Changing a nanobody against a Nocardiopsis tyrosine phosphatase domain protein

The target is a Nocardiopsis protein containing a tyrosine-specific phosphatase domain: MRWGAGEVGIVTVVTNDGFLLPSAPNFRDLGGHRTKEGRTVRDGLLYRSDALHTLTEQERTTYDGFGIRQLIDLRSSHERDRLPDLIPDGAEYTAIGVQRTESAGANFIDLFGDPEQARIAFGDGAAEKYMYEVYRGLVTDTEALDGYRDLVERAAKGPTSLVFHCSAGKDRTGWGAAVLLTILGVDREVVVADYVVSNDRQEATDHWMRLLSQESGLPWEDIQPMTRVKPDYLNSAFALVDQEYGSFDAYVAGGLKLTGATIESLKARMLA

The starting design is a nanobody (VHH): EVQLVESGGGLVQAGGSLRLSCVASGIDYSNYYMAWYRQPPGNERDWVATIVRKRTDYADSVKGRFTVSRDNAKNTLYLQMNSLEPEDTATYYCWDYLDRIWGQGTLVTVSS

Folding the sequences together gives this model.
């Protein structure tokens, strides 16, 4: 009943008036996906988003109306301090960093003021190589293992509905969503299809980044790997999970150190 | 904390001009990657103009009439609006692409 009660939860919202929160265009419900066993992820329980630090007054009313009880912020302390989240009415806020402190994140835009530095940083596949390194860290770094464990535990045991997010909502959040949906039994092809939805939420980013490409003289193809998600990025994380742990289930048990009881609690809560 | 504050709105007759300002605080570099949007009464926010470093781009409805510029020393973005029409009546907002934040808005009313 709430969002998308019935079939595909939020798919209907995509059709007409655009996004649930236009200022946070990657905000969406993860409900509605079918599992291999024929169950369905419930609507209104798991949301993902880009950063939630600014909303219009109308959007704030919509946001508070979702009934979200947990706001989980996957951003670094630097990102959080610069751009504090708007906490939904009645929600608990939790900061769960999933990356080491970034050294160059805020400064990469300054590189576009110097065409030679931009070519070094992003040209000849450097941007894409950087993105693969990001996904490697989301699988292997201690901060990521601890943080994604905490995300799953809070989804399983905390107040029922939650939103989790990072800055753009595509990578740190994308892996979190992929982990949750895979644990719930959603087929890999559907998990990847949900992941790439983030690319449909990039109209404003595409606009200004194309102008930046024209200004810097760096071809769009060199910049695009940083602004988009690609199935190859997500699949490289899954492949690394298989390489390091032998299977996704072994990653959940040994890497994330989640118990069978927690996994069963999550499934009981999230599946209809 | 990053903040954007717009000013310069008001009541103007059709054919008139106004200059809007957007002052950024808490950051030094946001003036390079910014936009103006406007929200007509009862409508959603519409894109008006973008500035990315030295490049500008404009919505078709304002090309030739509006000019975006910046003063980096003052950390301020400007929107010069000429040949105003009643259809330009809206609350005008600045937007920072890097930090993805809205300003508070400034109301422009163009009377016929």
């Amino acid at each position: 009943m709430r969002w998308g009660a019935g079939e595909v939860g939020i798919v209907t919202v995509v059709t007409n008036d655009g996004f649930l929160l236009p200022s946070a265009p990657n905000f969406r419900d993860l409900g509605g996906h079918r599992t291999k066993e024929g169950r369905t992820v419930r609507d209104g329980l798991l949301y993902r988003s880009d950063a939630l630090h600014t909303l219009t007054e109308q959007e704030r009313t919509t946001y508070d109306g979702f009934g979200i009880r947990q706001l989980i912020d996957l951003r670094s302390s630097h990102e959080r301090d610069r751009l504090p989240d708007l906490i939904p009415d009645g929600a608990e806020y939790t900061a769960i960093g999933v990356q080491r402190t970034e050294s160059a994140g805020a400064n990469f835009i300054d590189l576009f003021g110097d065409p030679e530095q931009a070519r070094i940083a992003f040209g000849d596949g450097a941007a894409e190589k950087y993105m693969y390194e990001v996904y490697r860290g989301l699988v292997t770094d201690t901060e990521a293992l601890d943080g994604y464990r905490d995300l799953v535990e809070r989804a399983a045991k905390g107040p029922t509905s939650l939103v989790f997010h990072c800055s753009a909502g595509k990578d740190r959040t994308g892996w979190g969503a992929a982990v949750l949906l895979t644990i719930l039994g959603v087929d890999r092809e559907v998990v990847v299809a949900d992941y790439v939805v983030s690319n449909d939420r990039q109209e404003a980013t595409d606009h200004w980044m194309r102008l930046l490409s024209q200004e810097s003289g760096l071809p769009w193809e060199d910049i695009q790997p940083m602004t988009r998600v690609k199935p190859d990025y997500l699949n490289s994380a899954f492949a690394l999970v298989d390489q390091e742990y032998g299977s996704f289930d072994a990653y959940v048990a040994g890497g994330l150190k989640l118990t069978g009881a927690t996994i069963e609690s999550l499934k009981a809560r999230m599946l209809a | 904390e990053v903040q954007l504050v717009e000013s310069g709105g008001g009541l103007v007759q059709a054919g008139g001009s106004l200059r809007l300002s957007c002052v950024a605080s808490g950051i030094d570099y946001s003036n390079y990657y910014m936009a103006w949007y406007r929200q007509p009464p009862g409508n959603e926010r519409d894109w008006v103009a973008t500035i990315v470093r030295k490049r500008t781009d404009y919505a078709d409805s304002v090309k030739g009439r509006f000019t975006v510029s910046r003063d980096n020393a003052k950390n301020t973005l400007y929107l010069q609006m000429n040949s105003l029409e009643p259809e330009d009546t809206a609350t005008y907002y600045c937007w920072d692409y890097l930090d993805r934040i809205w300003g508070q808005g400034t109301l422009v009313t163009v009377s016929s």

Numbering is sequential along each chain, not by antibody convention. All structures and outcomes here are model predictions, untested at the bench.

The binder's CDR2 lies along the target helix running through His207, Trp208, Leu211 and Glu215. CDR1 and CDR3 meet target Ile109 and Trp208, and CDR3 continues toward target Asp50, His53 and Arg82. This design is the first running best.

1. The Thr50→Arg + Leu98→Tyr variant's predicted binding falls far below the running best. Binder Thr50 had hydrogen-bonded to target His207, while Leu98 rested against target Ile109 and Trp208. The variant has no reliable placement. Both replacements are bigger, so crowding is plausible, but neither can be singled out.

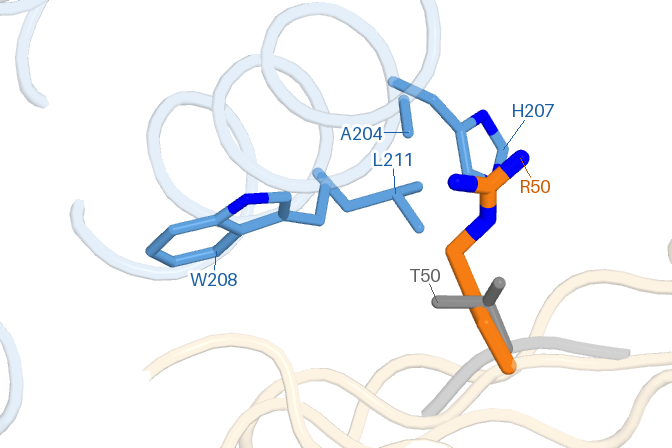
Thr50→Arg overlaid on the earlier pose near target His207 and Leu211, with the old side chain gray, the new one orange and target residues blue. The close-ups each come from a single predicted structure, whose polar contacts are dashed; the text counts only contacts that most of the models share.

2. With Tyr29→Arg + Asp57→Tyr on the binder, predicted affinity drops sharply. Binder Tyr29 had no consistent contact, whereas Asp57 lay against target His207 and Leu211. A bulky ring may not fit there, but the pose is too uncertain to assign blame.

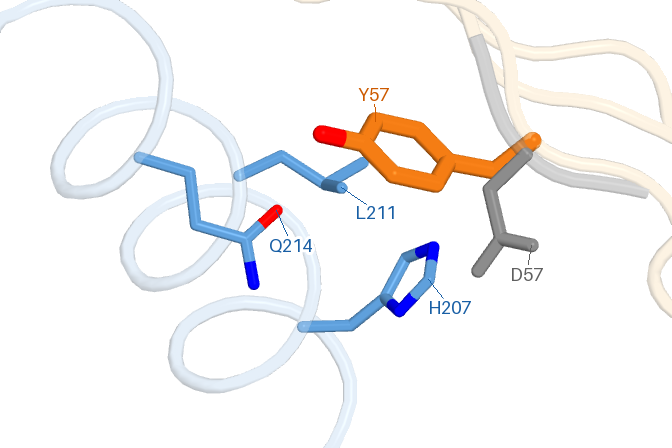
Asp57→Tyr overlaid on the earlier pose near target His207, Leu211 and Gln214.

3. In silico, the Tyr33→Phe + Leu98→Val variant's affinity is on par with the running best. Both binder positions keep target Trp208 and lose Ile109, and Phe33 picks up target Leu212. One greasy contact may compensate for another. Neither change is kept.

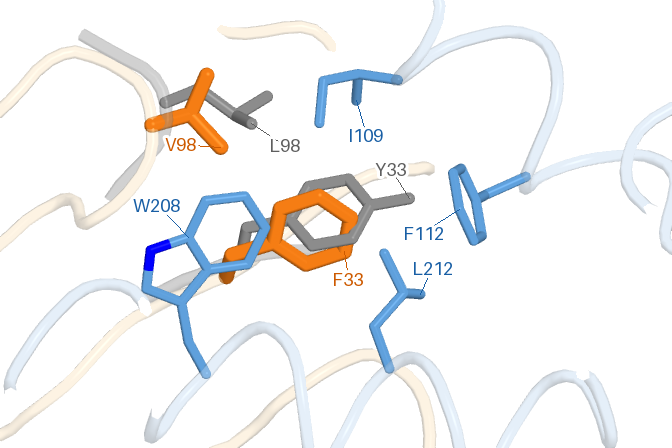
Tyr33→Phe + Leu98→Val with target Ile109, Trp208 and Leu212.

4. Against the target, Asp99→Arg makes for a much worse predicted binder. Binder Asp99 had a salt bridge to target Arg82 and a backbone hydrogen bond to target His53. Reversing the charge probably turns attraction into repulsion, and no dependable pose emerges.

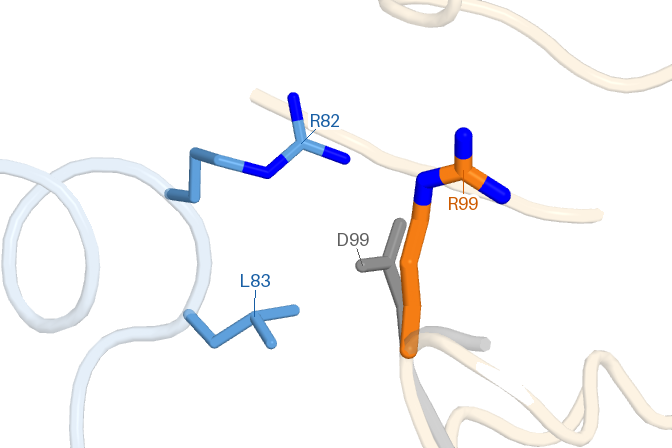
Asp99→Arg overlaid on the earlier pose near target Arg82 and Leu83.

5. Swap in Thr50→Phe + Tyr97→Arg and the binder is expected to end up far weaker. Binder position 50 gives up the hydroxyl that bonded to target His207, and position 97 puts a charge where a ring met target Trp208. Either could explain the poorly defined pose.

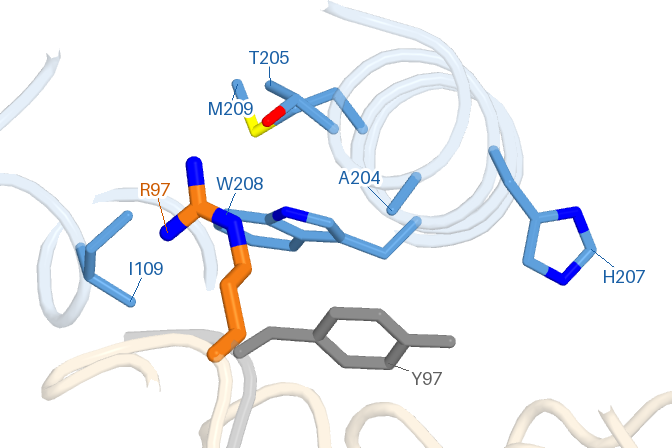
Tyr97→Arg overlaid on the earlier pose near target Ile109, His207 and Trp208.

6. Predicted binding after Lys54→Arg + Arg55→Val is better than that of the running best. Binder Lys54 only grazed target Glu215, but Arg54 forms a salt bridge with it. Val55 stays against Glu215 and trades target Gln214 for the nonpolar Leu211. Together these seem to outweigh the loss of binder Thr50's hydrogen bond to target His207. Both changes carry forward.

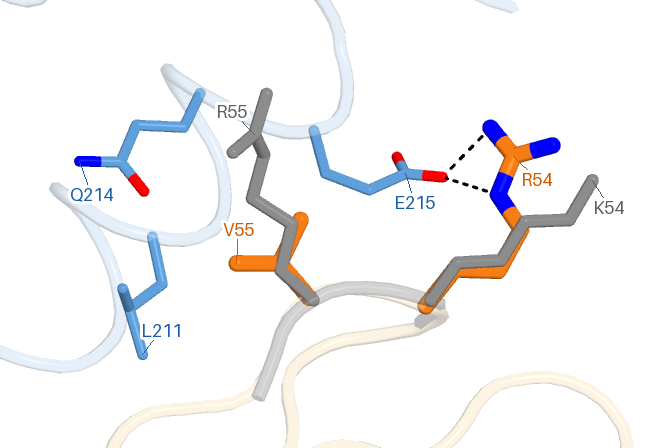
Lys54→Arg + Arg55→Val with target Leu211, Gln214 and Glu215.

7. The Val55→Asn variant's computed binding underperforms the running best. Binder Asn55 hydrogen-bonds to target Gln214 and the Leu211 backbone, but loses valine's contact with Glu215. A polar group must shed water to make such bonds, so they may be worth less than valine's nonpolar fit.

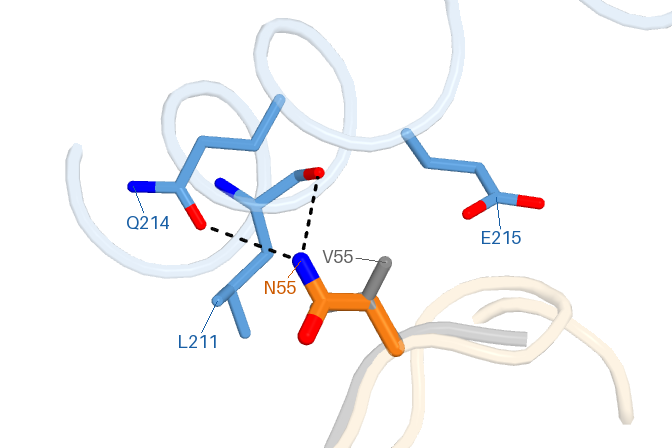
Val55→Asn with target Leu211, Gln214 and Glu215.

8. With Arg53→Val, modelled affinity decreases steeply. Binder Arg53 had been salt-bridged to target Glu215. Valine touches Glu215 and target Pro115 but cannot pair with a charge. The binder shifts and its Leu98 leaves target Trp208, suggesting that the bridge helps hold the pose.

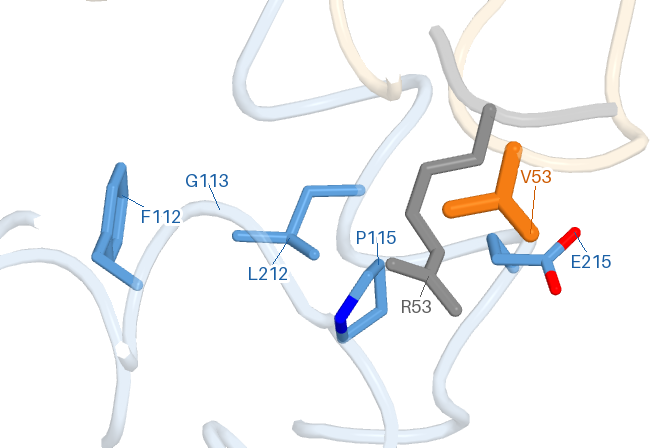
Arg53→Val with target Pro115, Leu212 and Glu215.

9. In silico, the Leu98→Val variant's affinity improves over the running best. Binder Val98 drops target Ile109 but keeps Trp208, and binder Thr50 regains its hydrogen bond to target His207. The shorter side chain may let the binder settle better. In design 3 it came with Phe33 and a different CDR2, which could explain the neutral result there. Val98 carries forward.

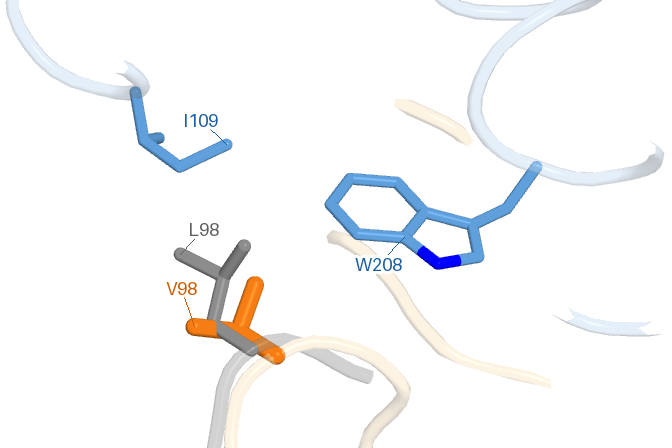
Leu98→Val with target Ile109 and Trp208.

10. Asp28→Thr makes for a far worse predicted binder. Binder Asp28 had no lasting contact, and Thr28 only brushes target Arg82. The contacts do not explain a drop this large.

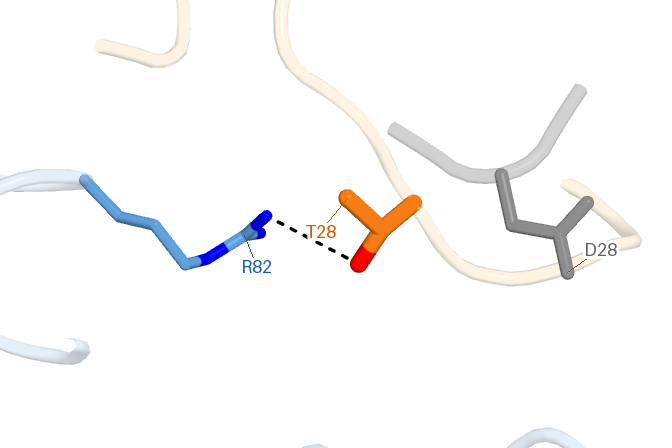
Asp28→Thr near target Arg82, with the old binder overlaid on the new pose.

11. Swap in Tyr33→Leu and the binder ends up weaker in the model. Binder Tyr33 spanned target Ile109 and Trp208, while leucine reaches only Trp208. The pose moves, pulling binder Trp47 and Thr50 off target His207. Since phenylalanine was tolerated in design 3, the ring probably matters more than the hydroxyl.

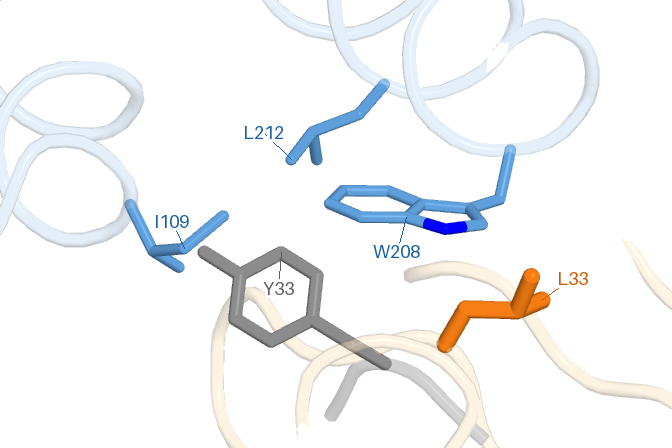
Tyr33→Leu with target Ile109, Trp208 and Leu212.

12. Computed binding after Val52→Thr + Arg100→Leu is much worse than that of the running best. Binder Val52 nestled among target Trp208, Leu211 and Leu212, whereas the polar threonine hydrogen-bonds to Glu215 instead. Binder Leu100 keeps the backbone bond to target His53 but loses arginine's salt bridge to Asp50 and hydrogen bond to Ser23. The binder shifts, and either loss could be responsible.

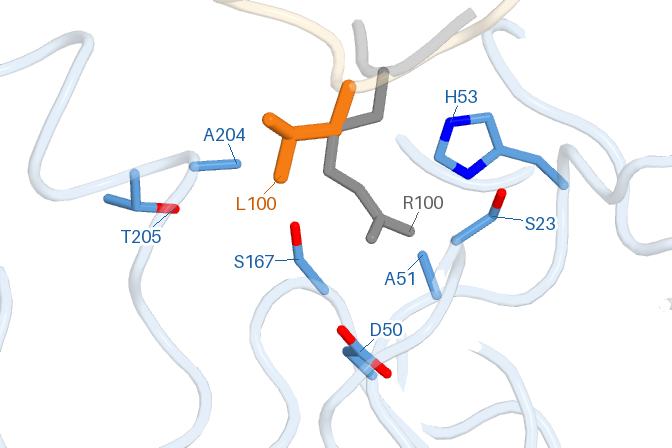
Arg100→Leu with target Ser23, Asp50 and His53.

13. The Asp28→Thr + Asn31→Val variant's predicted binding outperforms the running best. Binder Thr28 now hydrogen-bonds to target Arg82, and binder Tyr29 gains a hydrogen bond to target Asp110. Position 31 makes no sustained contact before or after. Since Thr28 alone fared poorly in design 10, Val31 may reshape CDR1, though it is never tried by itself. Both carry forward.

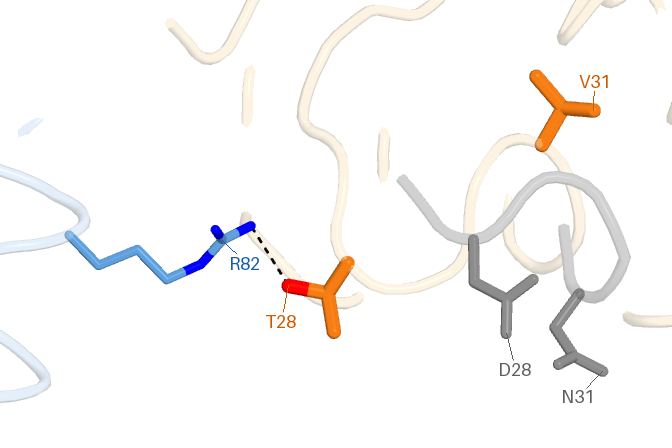
Asp28→Thr + Asn31→Val near target Arg82, with the old binder overlaid on the new pose.

14. With Thr56→Ile + Tyr97→Leu on the binder, expected affinity increases. Binder Leu97 sits against target Trp208 as tyrosine did, and binder position 56 still has no regular partner. Binder Asp57 takes over from Thr50 in hydrogen-bonding to target His207, and Tyr29 adds a bond to the backbone of target Asp110. The gain may come from this resettling, with neither change isolated. Both are kept.

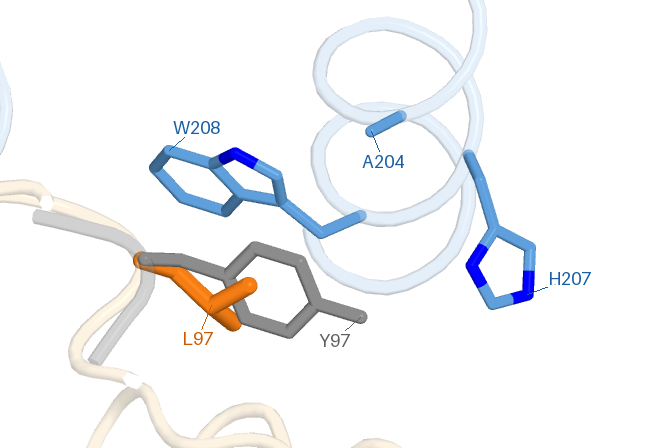
Tyr97→Leu with target Ala204, His207 and Trp208.

15. In silico, the Thr50→Lys + Arg100→Tyr variant's affinity declines drastically. Binder position 50 brings a long, charged side chain to where threonine touched target Leu211, and Tyr100 cannot replace the salt bridge to target Asp50. With no trustworthy pose, both remain suspects.

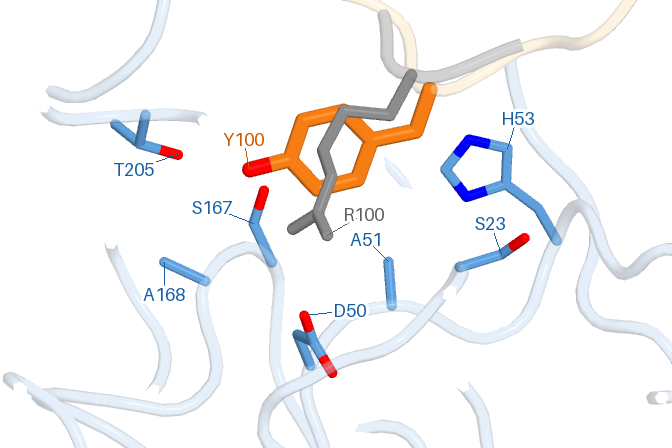
Arg100→Tyr overlaid on the earlier pose near target Ser23, Asp50 and His53.

The overall best is design 14, predicted to bind far better than the start and with a confidently modelled interface. It carries Asp28→Thr + Asn31→Val + Lys54→Arg + Arg55→Val + Thr56→Ile + Tyr97→Leu + Leu98→Val.

Its sequence is: EVQLVESGGGLVQAGGSLRLSCVASGITYSVYYMAWYRQPPGNERDWVATIVRRVIDYADSVKGRFTVSRDNAKNTLYLQMNSLEPEDTATYYCWDLVDRIWGQGTLVTVSS

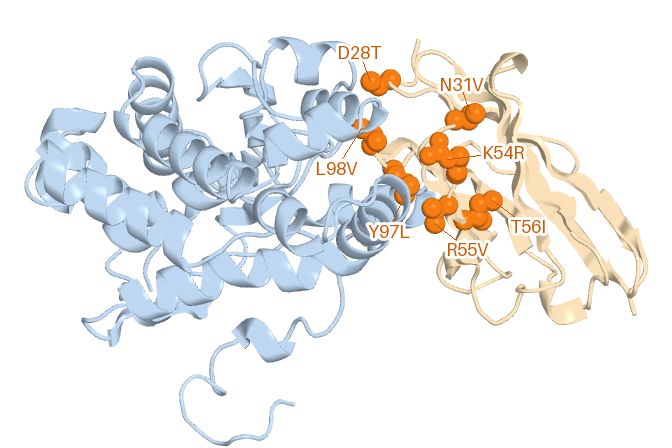
The final complex, with the target pale blue, the binder pale orange and side chains that differ from the start as orange spheres.

The predictions favor a nonpolar center surrounded by matched charges. Around target Trp208, Leu211 and Leu212, that means an aromatic ring at binder position 33 and compact aliphatic side chains at 52, 55, 97 and 98. At the edges, they favor binder Arg53 and Arg54 facing target Glu215, binder Asp99 facing target Arg82, and binder Arg100 facing target Asp50. Binder Tyr29 and Asp57 supply hydrogen bonds to target Asp110 and His207, while Thr28 is favored only alongside Val31.

They argue against removing the charge at binder position 53, reversing it at 99, losing the ring at 33 or putting asparagine at 55. Enlarging binder Thr50 or replacing Arg100 also looks risky, although those changes only ever appear in pairs.